User: The target is a TIGR03066 family protein from Gemmataceae, possibly just one domain of it, and the binder is a 72-residue minibinder.

Target sequence: MKRFAAVVIALAVVGIARAEEKANPTGTWKWTTEFGGKKRETTLKLKLEGDKLTGSMPGRQNTETKIENGTFKNGEVSFTVTREFQGNKVTSKYTAKITGDTMKGTIETERDGKTQKRDFEAKRATD

Starting binder: SNEEVEELKQEIKEIMSYIFMLMQMYMSARAQRAQAGGAQAEELAEEEEELEQEIMELLAELMKKLKKLAQQ

Backbone model:
């Protein structure tokens, strides 16, 4: 005598567990910004090793900006990127949720004691 | 609400201020590259590209906020 209720419960438990395990920050992520008919693509490479999230934003040949203070918890990545332009340091904090192949969140940039916040949405890429 | 409108206006002002600063740095990097050669020219070209990327992202966000303000 099979009990269909036991099968339904087992499938639901597997489905819940699979949903919680689907978020994976490791990989290459890309998003495109368009203004005035021009498009530019930003690339972000992330790697999760245990509890430590590392990564970089590649630039032109042989240049990379490494991320700092990377974390991944409850499907959410958080990290900072510091750039320097002519002696001026600009720190941006990224906070985003990962759902499958989509990373959606905000960038908060601090300069001169002021902050600016903007949205971004990245897609997982193959390389 | 009036508070939401004032916050949006303040955010727009702050984004515009930041864009202006980055554009000045971009123009400075371009001027320096015109005088540079070799490895220095390549470093300045990378700085220009990074500044342009940031400026474009902020301009896109500025347009979103301006559209939102116009709908108020």
């Amino acid at each position: 005598m099979k009990r269909f209720a036991a099968v339904v419960i087992a499938l639901a438990v597997v489905g819940i567990a699979r949903a919680e395990e689907k978020a994976n920050p490791t990989g290459t992520w890309k998003w495109t910004t368009e203004f005035g008919g021009k498009k530019r693509e930003t690339t972000l490479k992330l790697k999760l090793e245990g509890d430590k999230l590392t990564g970089s934003m590649p630039g032109r040949q042989n240049t990379e900006t490494k991320i700092e203070n990377g974390t991944f918890k409850n499907g959410e990545v958080s990290f900072t990127v510091t750039r320097e332009f002519q002696g001026n340091k600009v720190t941006s904090k990224y906070t985003a949720k990962i759902t499958g192949d989509t990373m959606k969140g905000t960038i908060e940039t601090e300069r001169d004691g002021k902050t600016q916040k903007r949205d971004f949405e990245a897609k997982r890429a193959t390389d | 609400s009036n508070e939401e409108v004032e916050e949006l206006k303040q955010e727009i002002k702050e984004i515009m201020s930041y864009i202006f600063m980055l554009m000045q740095m971009y123009m400075s990097a371009r001027a320096q590259r015109a005088q540079a050669g070799g490895a220095q020219a390549e470093e300045l070209a990378e700085e220009e590209e990074e500044l342009e990327q940031e400026i474009m992202e902020l301009l896109a966000e500025l347009m979103k906020k301006l559209k939102k303000l116009a709908q108020q």

What is the site like?

Advisor: It is mostly strands, with the target's aromatic Phe35 and Phe85 among basic residues such as Arg40, Arg60 and Arg118, and Gln86 in a loop. Two binder helices lie against it. All structures and effects on binding here are computed predictions, not measurements.

User: Suppose someone swaps in Glu49 to Lys, Leu58 to Gly and Lys64 to Thr on the binder's second helix. Glu49 forms salt bridges with target Arg40 and Arg60, while the others only graze the target. Is that an upgrade?

Advisor: No, a large predicted downgrade, with no reliable placement for the binder. Lysine may repel the arginines and glycine may weaken the helix, but the effects cannot be separated.

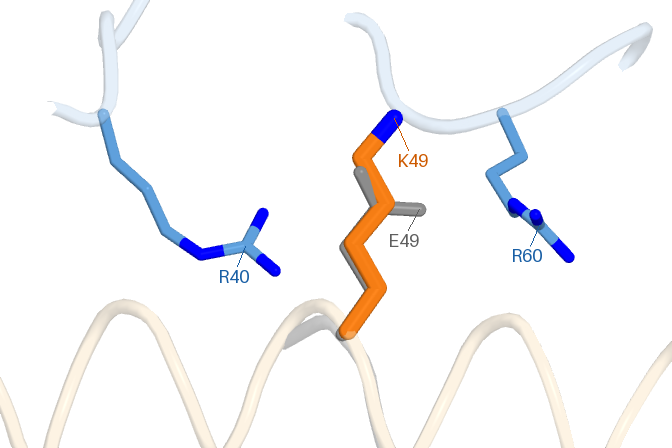
Glu49 to Lys is overlaid on the earlier pose by target Arg40 and Arg60, with the old side chain gray, the new orange and target residues blue. Only one of the repeated predictions is pictured each time, with dashes for its possible hydrogen bonds; a bond that most other predictions lack is treated as absent in the text.

User: Are Met25 to Asp, Ala29 to Asn and Gln32 to His, on the first helix, likely to make the binder stickier? Met25 rests against target Phe85, Gln86 and Asn88, and the others skim Gln86.

Advisor: No, likely far less sticky, and no convincing complex emerges. A charge against the target's Phe85 ring is one plausible cause.

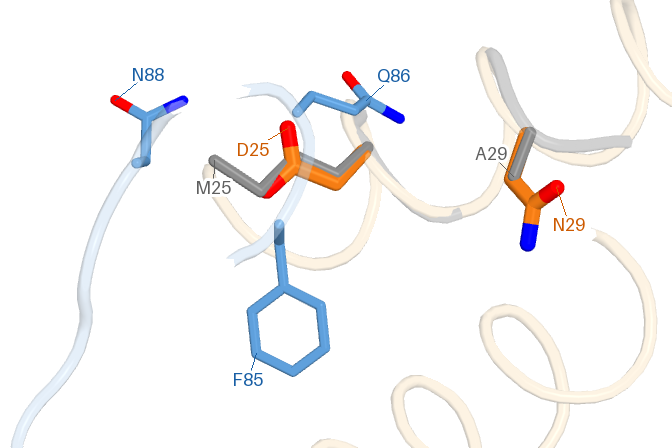
Met25 to Asp and Ala29 to Asn are overlaid on the earlier pose by target Phe85, Gln86 and Asn88.

User: Gln53 lies against target Arg40 and hydrogen-bonds to target Thr42. Would you expect Gln53 to Asn to loosen the hold?

Advisor: No, the predicted hold is about unchanged. The shorter amide hydrogen-bonds to Arg40 instead, perhaps a fair exchange. The starting sequence remains the working design.

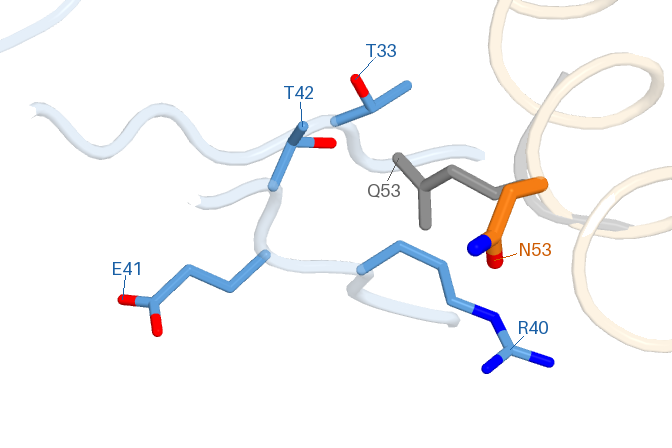
Gln53 to Asn appears with target Thr33, Arg40, Glu41 and Thr42.

User: Ser28 just brushes target Gln86. Does the Ser28 to Gln mutant enhance binding?

Advisor: No, modelled binding is essentially unaltered. Glutamine also just brushes Gln86, so its length seems to add little here.

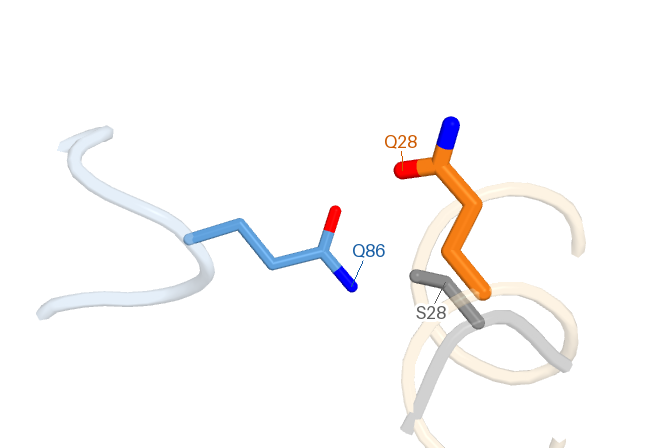
Ser28 to Gln appears with target Gln86.

User: Met56, on the second helix, lies over target Thr33, Lys38, Lys39 and Arg40. Does Met56 to Phe give better affinity than the working design has?

Advisor: Yes, better predicted affinity, and it is carried forward. The ring gives up target Lys39 but adds Glu34 and Phe35. A broad, flat side chain probably suits these strands and their aromatic residue.

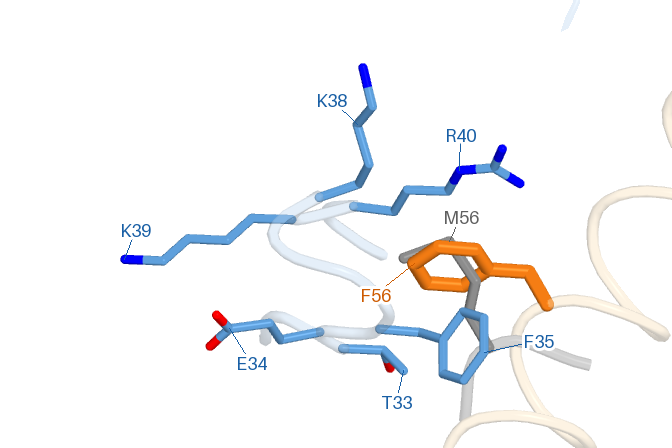
Met56 to Phe appears with target Thr33, Glu34, Phe35, Lys38 and Arg40.

User: Could Tyr18 to Phe, Gln53 to Asn and Leu59 to Lys cost some grip? The old residues meet target Arg111, Arg40 and Phe35, respectively.

Advisor: No, the predicted grip tightens, and all three join the working design. Each keeps its partner, and Phe18 also reaches target Gln116. Farther along the first helix, Ser28 and Gln32 gain hydrogen bonds to target Gln86. Asn53 is neutral alone in the earlier mutant, which hints at the other two without crediting either.

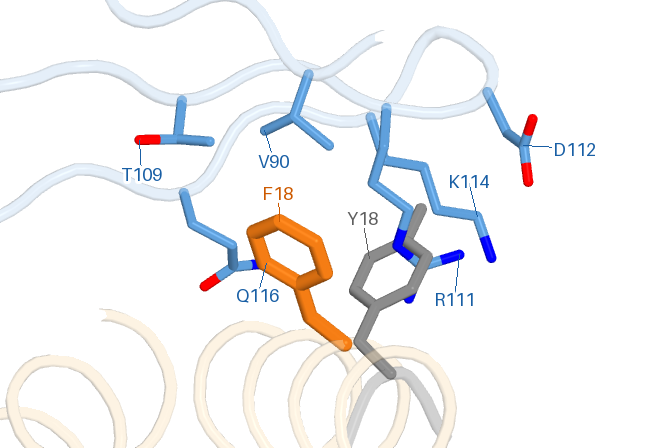
Tyr18 to Phe appears with target Thr109, Arg111, Lys114 and Gln116.

User: Suppose someone swaps in Met25 to Phe, where methionine touches target Phe85, Gln86 and Asn88. Is that an upgrade?

Advisor: Yes, a predicted upgrade, and it is kept. The ring has the same neighbours, while binder Glu54 gains a salt bridge with target Arg83. A rigid aromatic surface may fit against Phe85 better than a flexible chain.

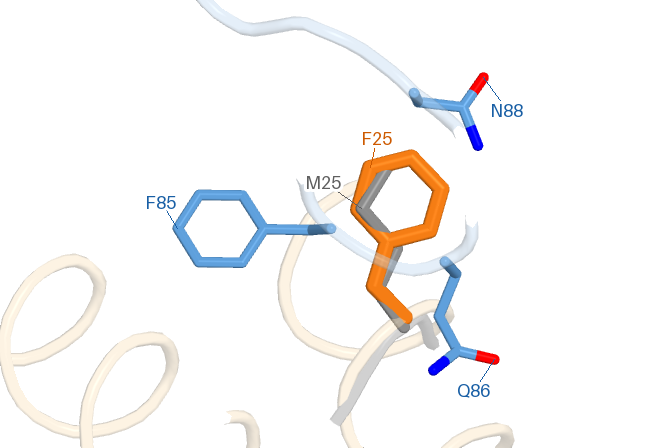
Met25 to Phe appears with target Phe85, Gln86 and Asn88.

User: Glu43 hardly reaches target Arg60 and Gln61. Is Glu43 to Asp likely to make the binder stickier?

Advisor: No, likely unchanged. Aspartate keeps the charge and the marginal contact, so little seems at stake. Glu43 stays.

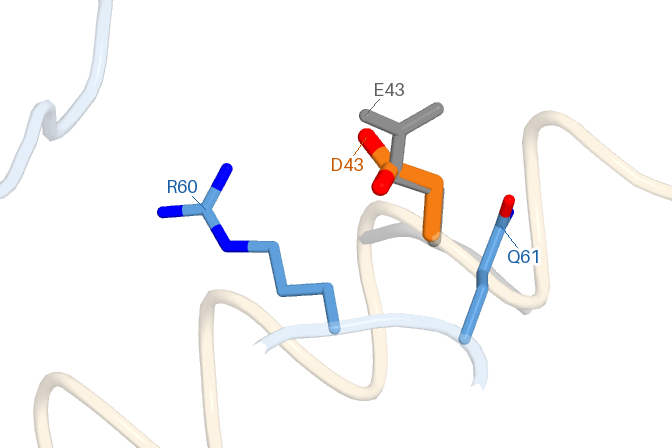
Glu43 to Asp appears with target Arg60 and Gln61.

User: Ala39, early in the second helix, grazes target Gln61. Would you expect Ala39 to Glu to loosen the hold?

Advisor: No, the computed hold is much the same. Glutamate finds no lasting partner on the target, which probably explains it, and Ala39 stays.

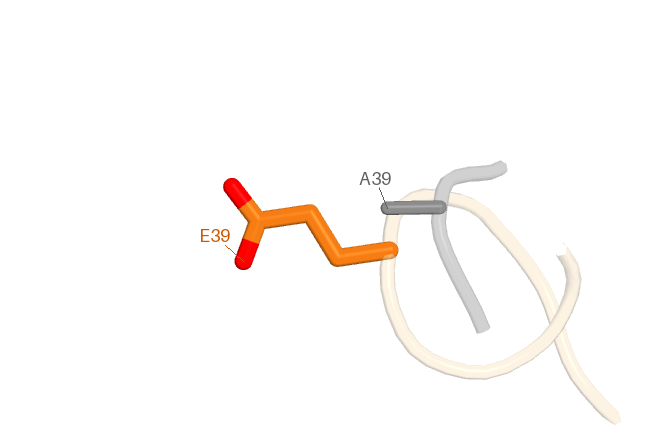
Ala39 to Glu appears with no target residue near enough to draw.

User: Gln32 hydrogen-bonds to target Gln86. Does the Gln32 to Met mutant enhance binding?

Advisor: No, it greatly reduces predicted binding. Methionine touches Gln86 without the hydrogen bond, and binder Glu47 loses its bond to that residue's backbone. This loop appears to need a polar network that similar bulk cannot replace.

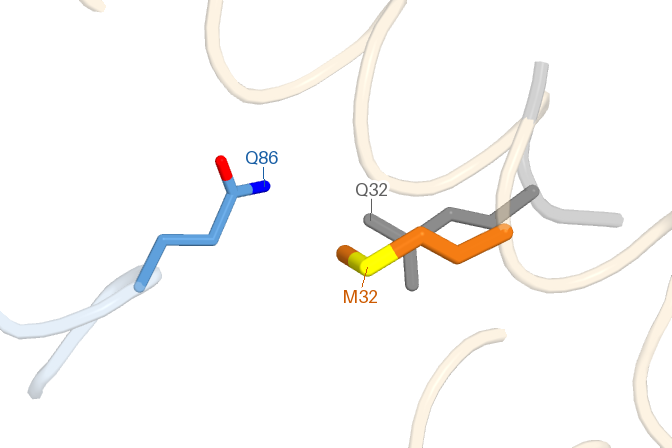
Gln32 to Met appears with target Gln86.

User: Do Glu43 to Met, Phe56 to Tyr and Lys65 to His give better affinity? Phe56 covers target Thr33 through Phe35 and Lys38 through Arg40, while the others are peripheral.

Advisor: No, poorer predicted affinity. Tyr56 retains only target Lys38 and Arg40, and Met43 and His65 make no stable contact. The hydroxyl may displace the ring, though this mutant does not isolate it.

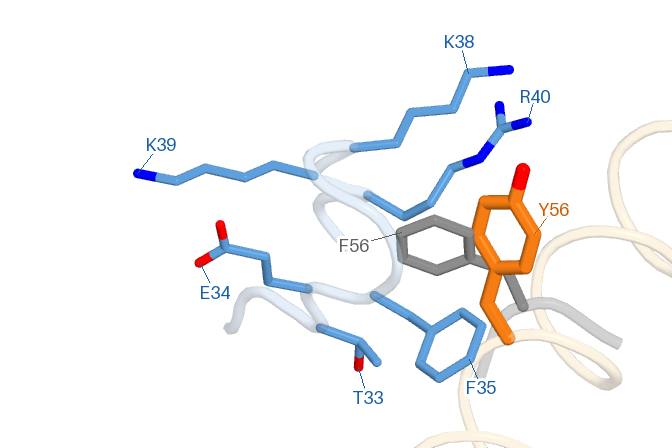
Phe56 to Tyr appears with target Thr33, Phe35, Lys38 and Arg40.

User: Could Glu14 to Asp, Ser28 to Asp and Glu57 to Arg cost some grip? Glu14 skims target Thr115, and Ser28 hydrogen-bonds to target Gln86. Glu57 touches the target's Thr33, hydrogen-bonds to its Thr42 and pairs with its Arg118.

Advisor: Yes, the predicted grip loosens sharply, leaving no dependable bound arrangement. Reversing the charge beside Arg118 is a reasonable suspect, although either aspartate may contribute.

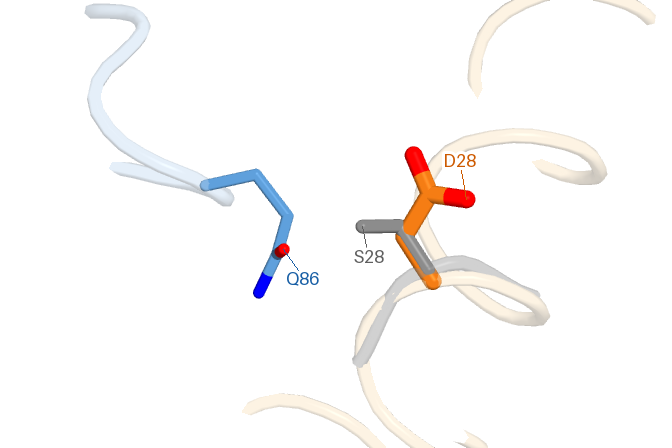
Ser28 to Asp is overlaid on the earlier pose by target Gln86.

User: Suppose someone swaps in Phe18 to Gln, Glu52 to Trp and Phe56 to Arg. Phe18 leans on target Thr109 and Arg111, Glu52's backbone bonds to target Arg40, and Phe56 covers the patch around target Phe35. Is that an upgrade?

Advisor: No, a large predicted downgrade, and the binder's position becomes uncertain. Losing both phenylalanines and bringing arginine to a basic patch could each hurt, as could the bulky tryptophan.

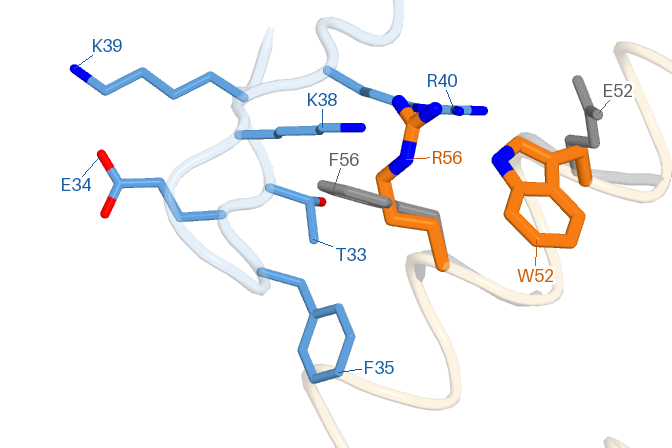
Phe56 to Arg and Glu52 to Trp are overlaid on the earlier pose by target Phe35, Lys38 and Arg40.

User: Leu44 has only glancing contact with target Gln86. Is Leu44 to Ile likely to make the binder stickier?

Advisor: No, likely unchanged. Isoleucine makes no persistent target contact, suggesting a position at the interface's margin. Leu44 stays.

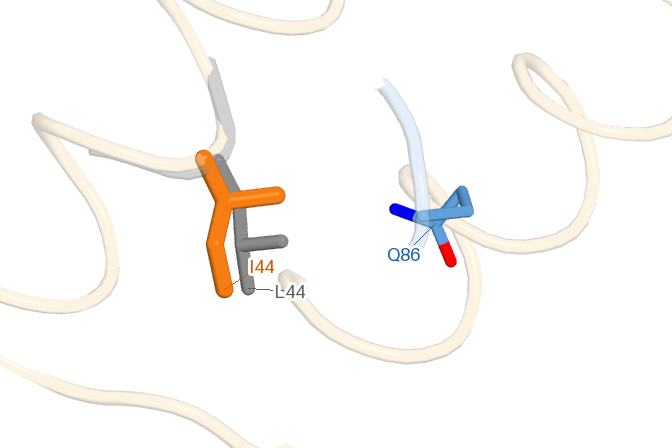
Leu44 to Ile appears with target Gln86.

User: Would you expect Glu52 to Gln to loosen the hold, given that backbone bond to target Arg40?

Advisor: No, the modelled hold is about unchanged. Glutamine only brushes Arg40, so neither the bond nor the charge seems essential. Glu52 stays.

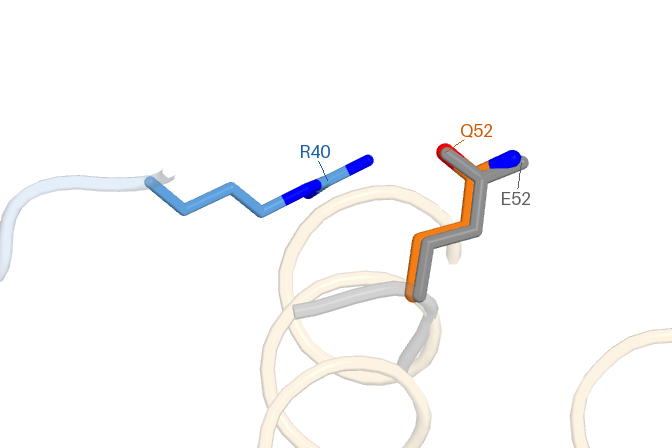
Glu52 to Gln appears with target Arg40.

User: Does the Phe56 to Glu mutant enhance binding? The ring it replaces spans target Thr33 through Phe35 and Lys38 through Arg40.

Advisor: No, it reduces predicted binding. Glutamate keeps only target Phe35, and binder Glu57 loses its hydrogen bond to target Thr42. Despite its positive charges, this patch apparently rewards nonpolar coverage more than an opposite charge.

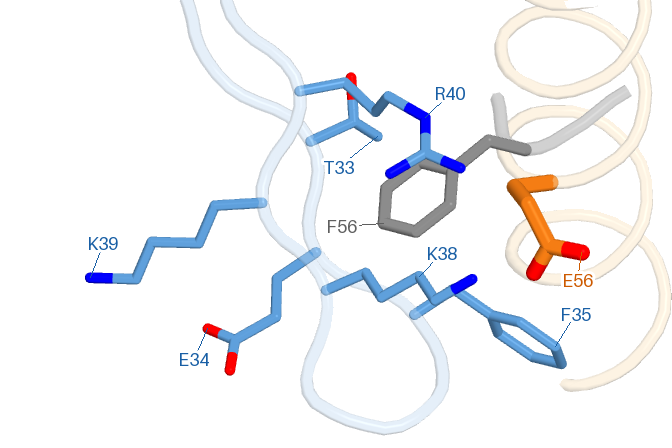
Phe56 to Glu appears with target Thr33, Phe35, Lys38 and Arg40.

User: Do Glu14 to Asp, Phe56 to Met and Lys59 to Glu give better affinity? Glu14 grazes target Thr115, Phe56 covers that same patch, and Lys59 rests on target Phe35.

Advisor: No, poorer computed affinity. Yet Met56 and Glu59 keep the same partners, and Asp14 gains a salt bridge with target Lys114, so the contacts do not explain it. It does agree with the earlier preference for Phe56 over methionine.

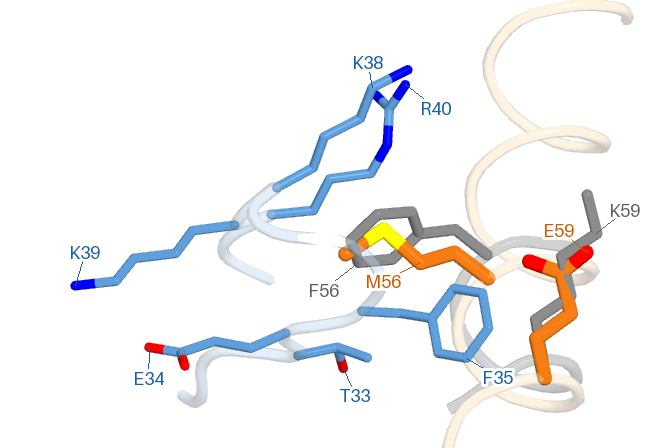
Phe56 to Met and Lys59 to Glu appear with target Thr33, Phe35, Lys38 and Arg40.

User: Phe25 sits against target Phe85, Gln86 and Asn88. Could Phe25 to Tyr cost some grip?

Advisor: No, the predicted grip stays about as before. Tyrosine keeps those contacts and adds a hydrogen bond to Asn88, which may merely replace one with water. Phe25 stays.

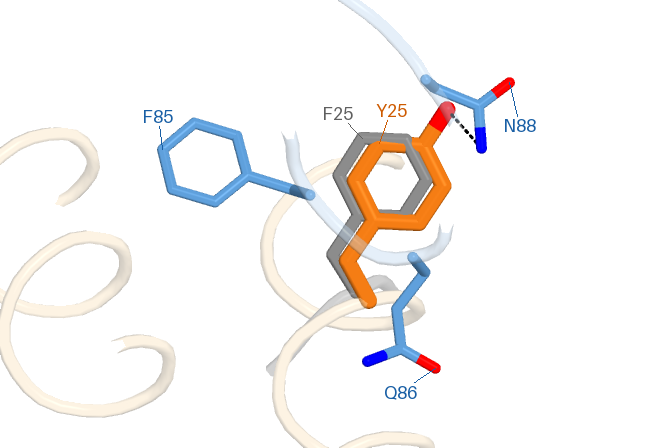
Phe25 to Tyr appears with target Phe85, Gln86 and Asn88.

User: Suppose someone swaps in Phe20 to Arg, Leu22 to Phe and Ser28 to Gln on the first helix. Phe20 has no regular target partner, Leu22 grazes target Phe85, and Ser28 hydrogen-bonds to target Gln86. Is that an upgrade?

Advisor: Yes, a predicted upgrade, and all three are kept. Phe22 settles against target Phe85 and Val90, Gln28 touches Gln86 without the hydrogen bond, and Arg20 remains unengaged. A larger hydrophobic cluster is a plausible reason, but no mutant isolates Phe22.

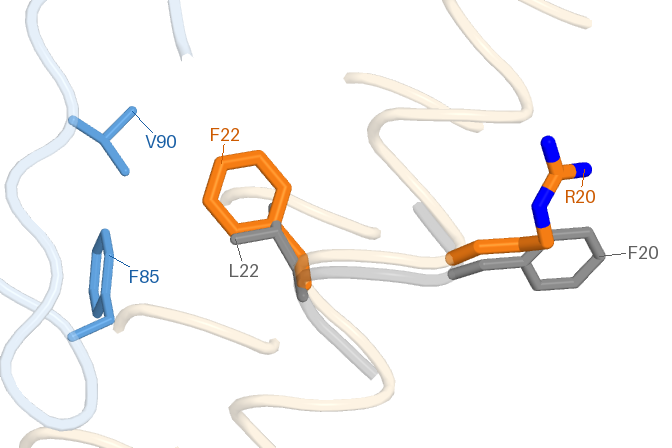
Leu22 to Phe and Phe20 to Arg appear with target Phe85 and Val90.

User: Which design is best overall?

Advisor: That one, which is predicted to bind far better than the start. It carries Phe18, Arg20, Phe22, Phe25, Gln28, Asn53, Phe56 and Lys59.

Its sequence is: SNEEVEELKQEIKEIMSFIRMFMQFYMQARAQRAQAGGAQAEELAEEEEELENEIFELKAELMKKLKKLAQQ

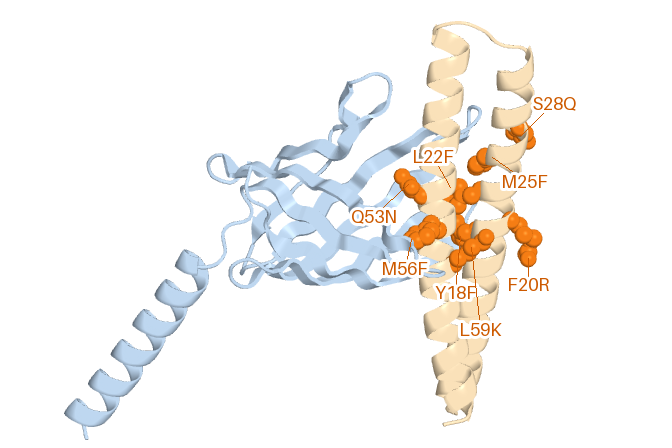
The whole final complex shows the target in pale blue and the binder in pale orange, with side chains that differ from the start as orange spheres.

User: What does this target want from a binder?

Advisor: The predictions favor aromatic rings on two patches. Binder position 56 does best with phenylalanine beside target Phe35, while position 25 takes phenylalanine or tyrosine beside target Phe85. Binder Phe22 extends that cluster and Phe18 lies along target Arg111, though both are supported only in combination with other substitutions.

They also favor polar partners around the rings, especially a hydrogen-bonding Gln32 for target Gln86. In the modelled complex, the binder's Glu50, Glu54 and Glu57 pair with target arginines. The single substitutions at binder positions 39, 43, 44, 52 and 53 matter little.

The clearest things to avoid are a nonpolar replacement for Gln32 and an acid at position 56. The combined mutants also caution, less directly, against aspartate at 25, tyrosine or arginine at 56, and positive charges at 49 or 57, where the binder faces the target's arginines.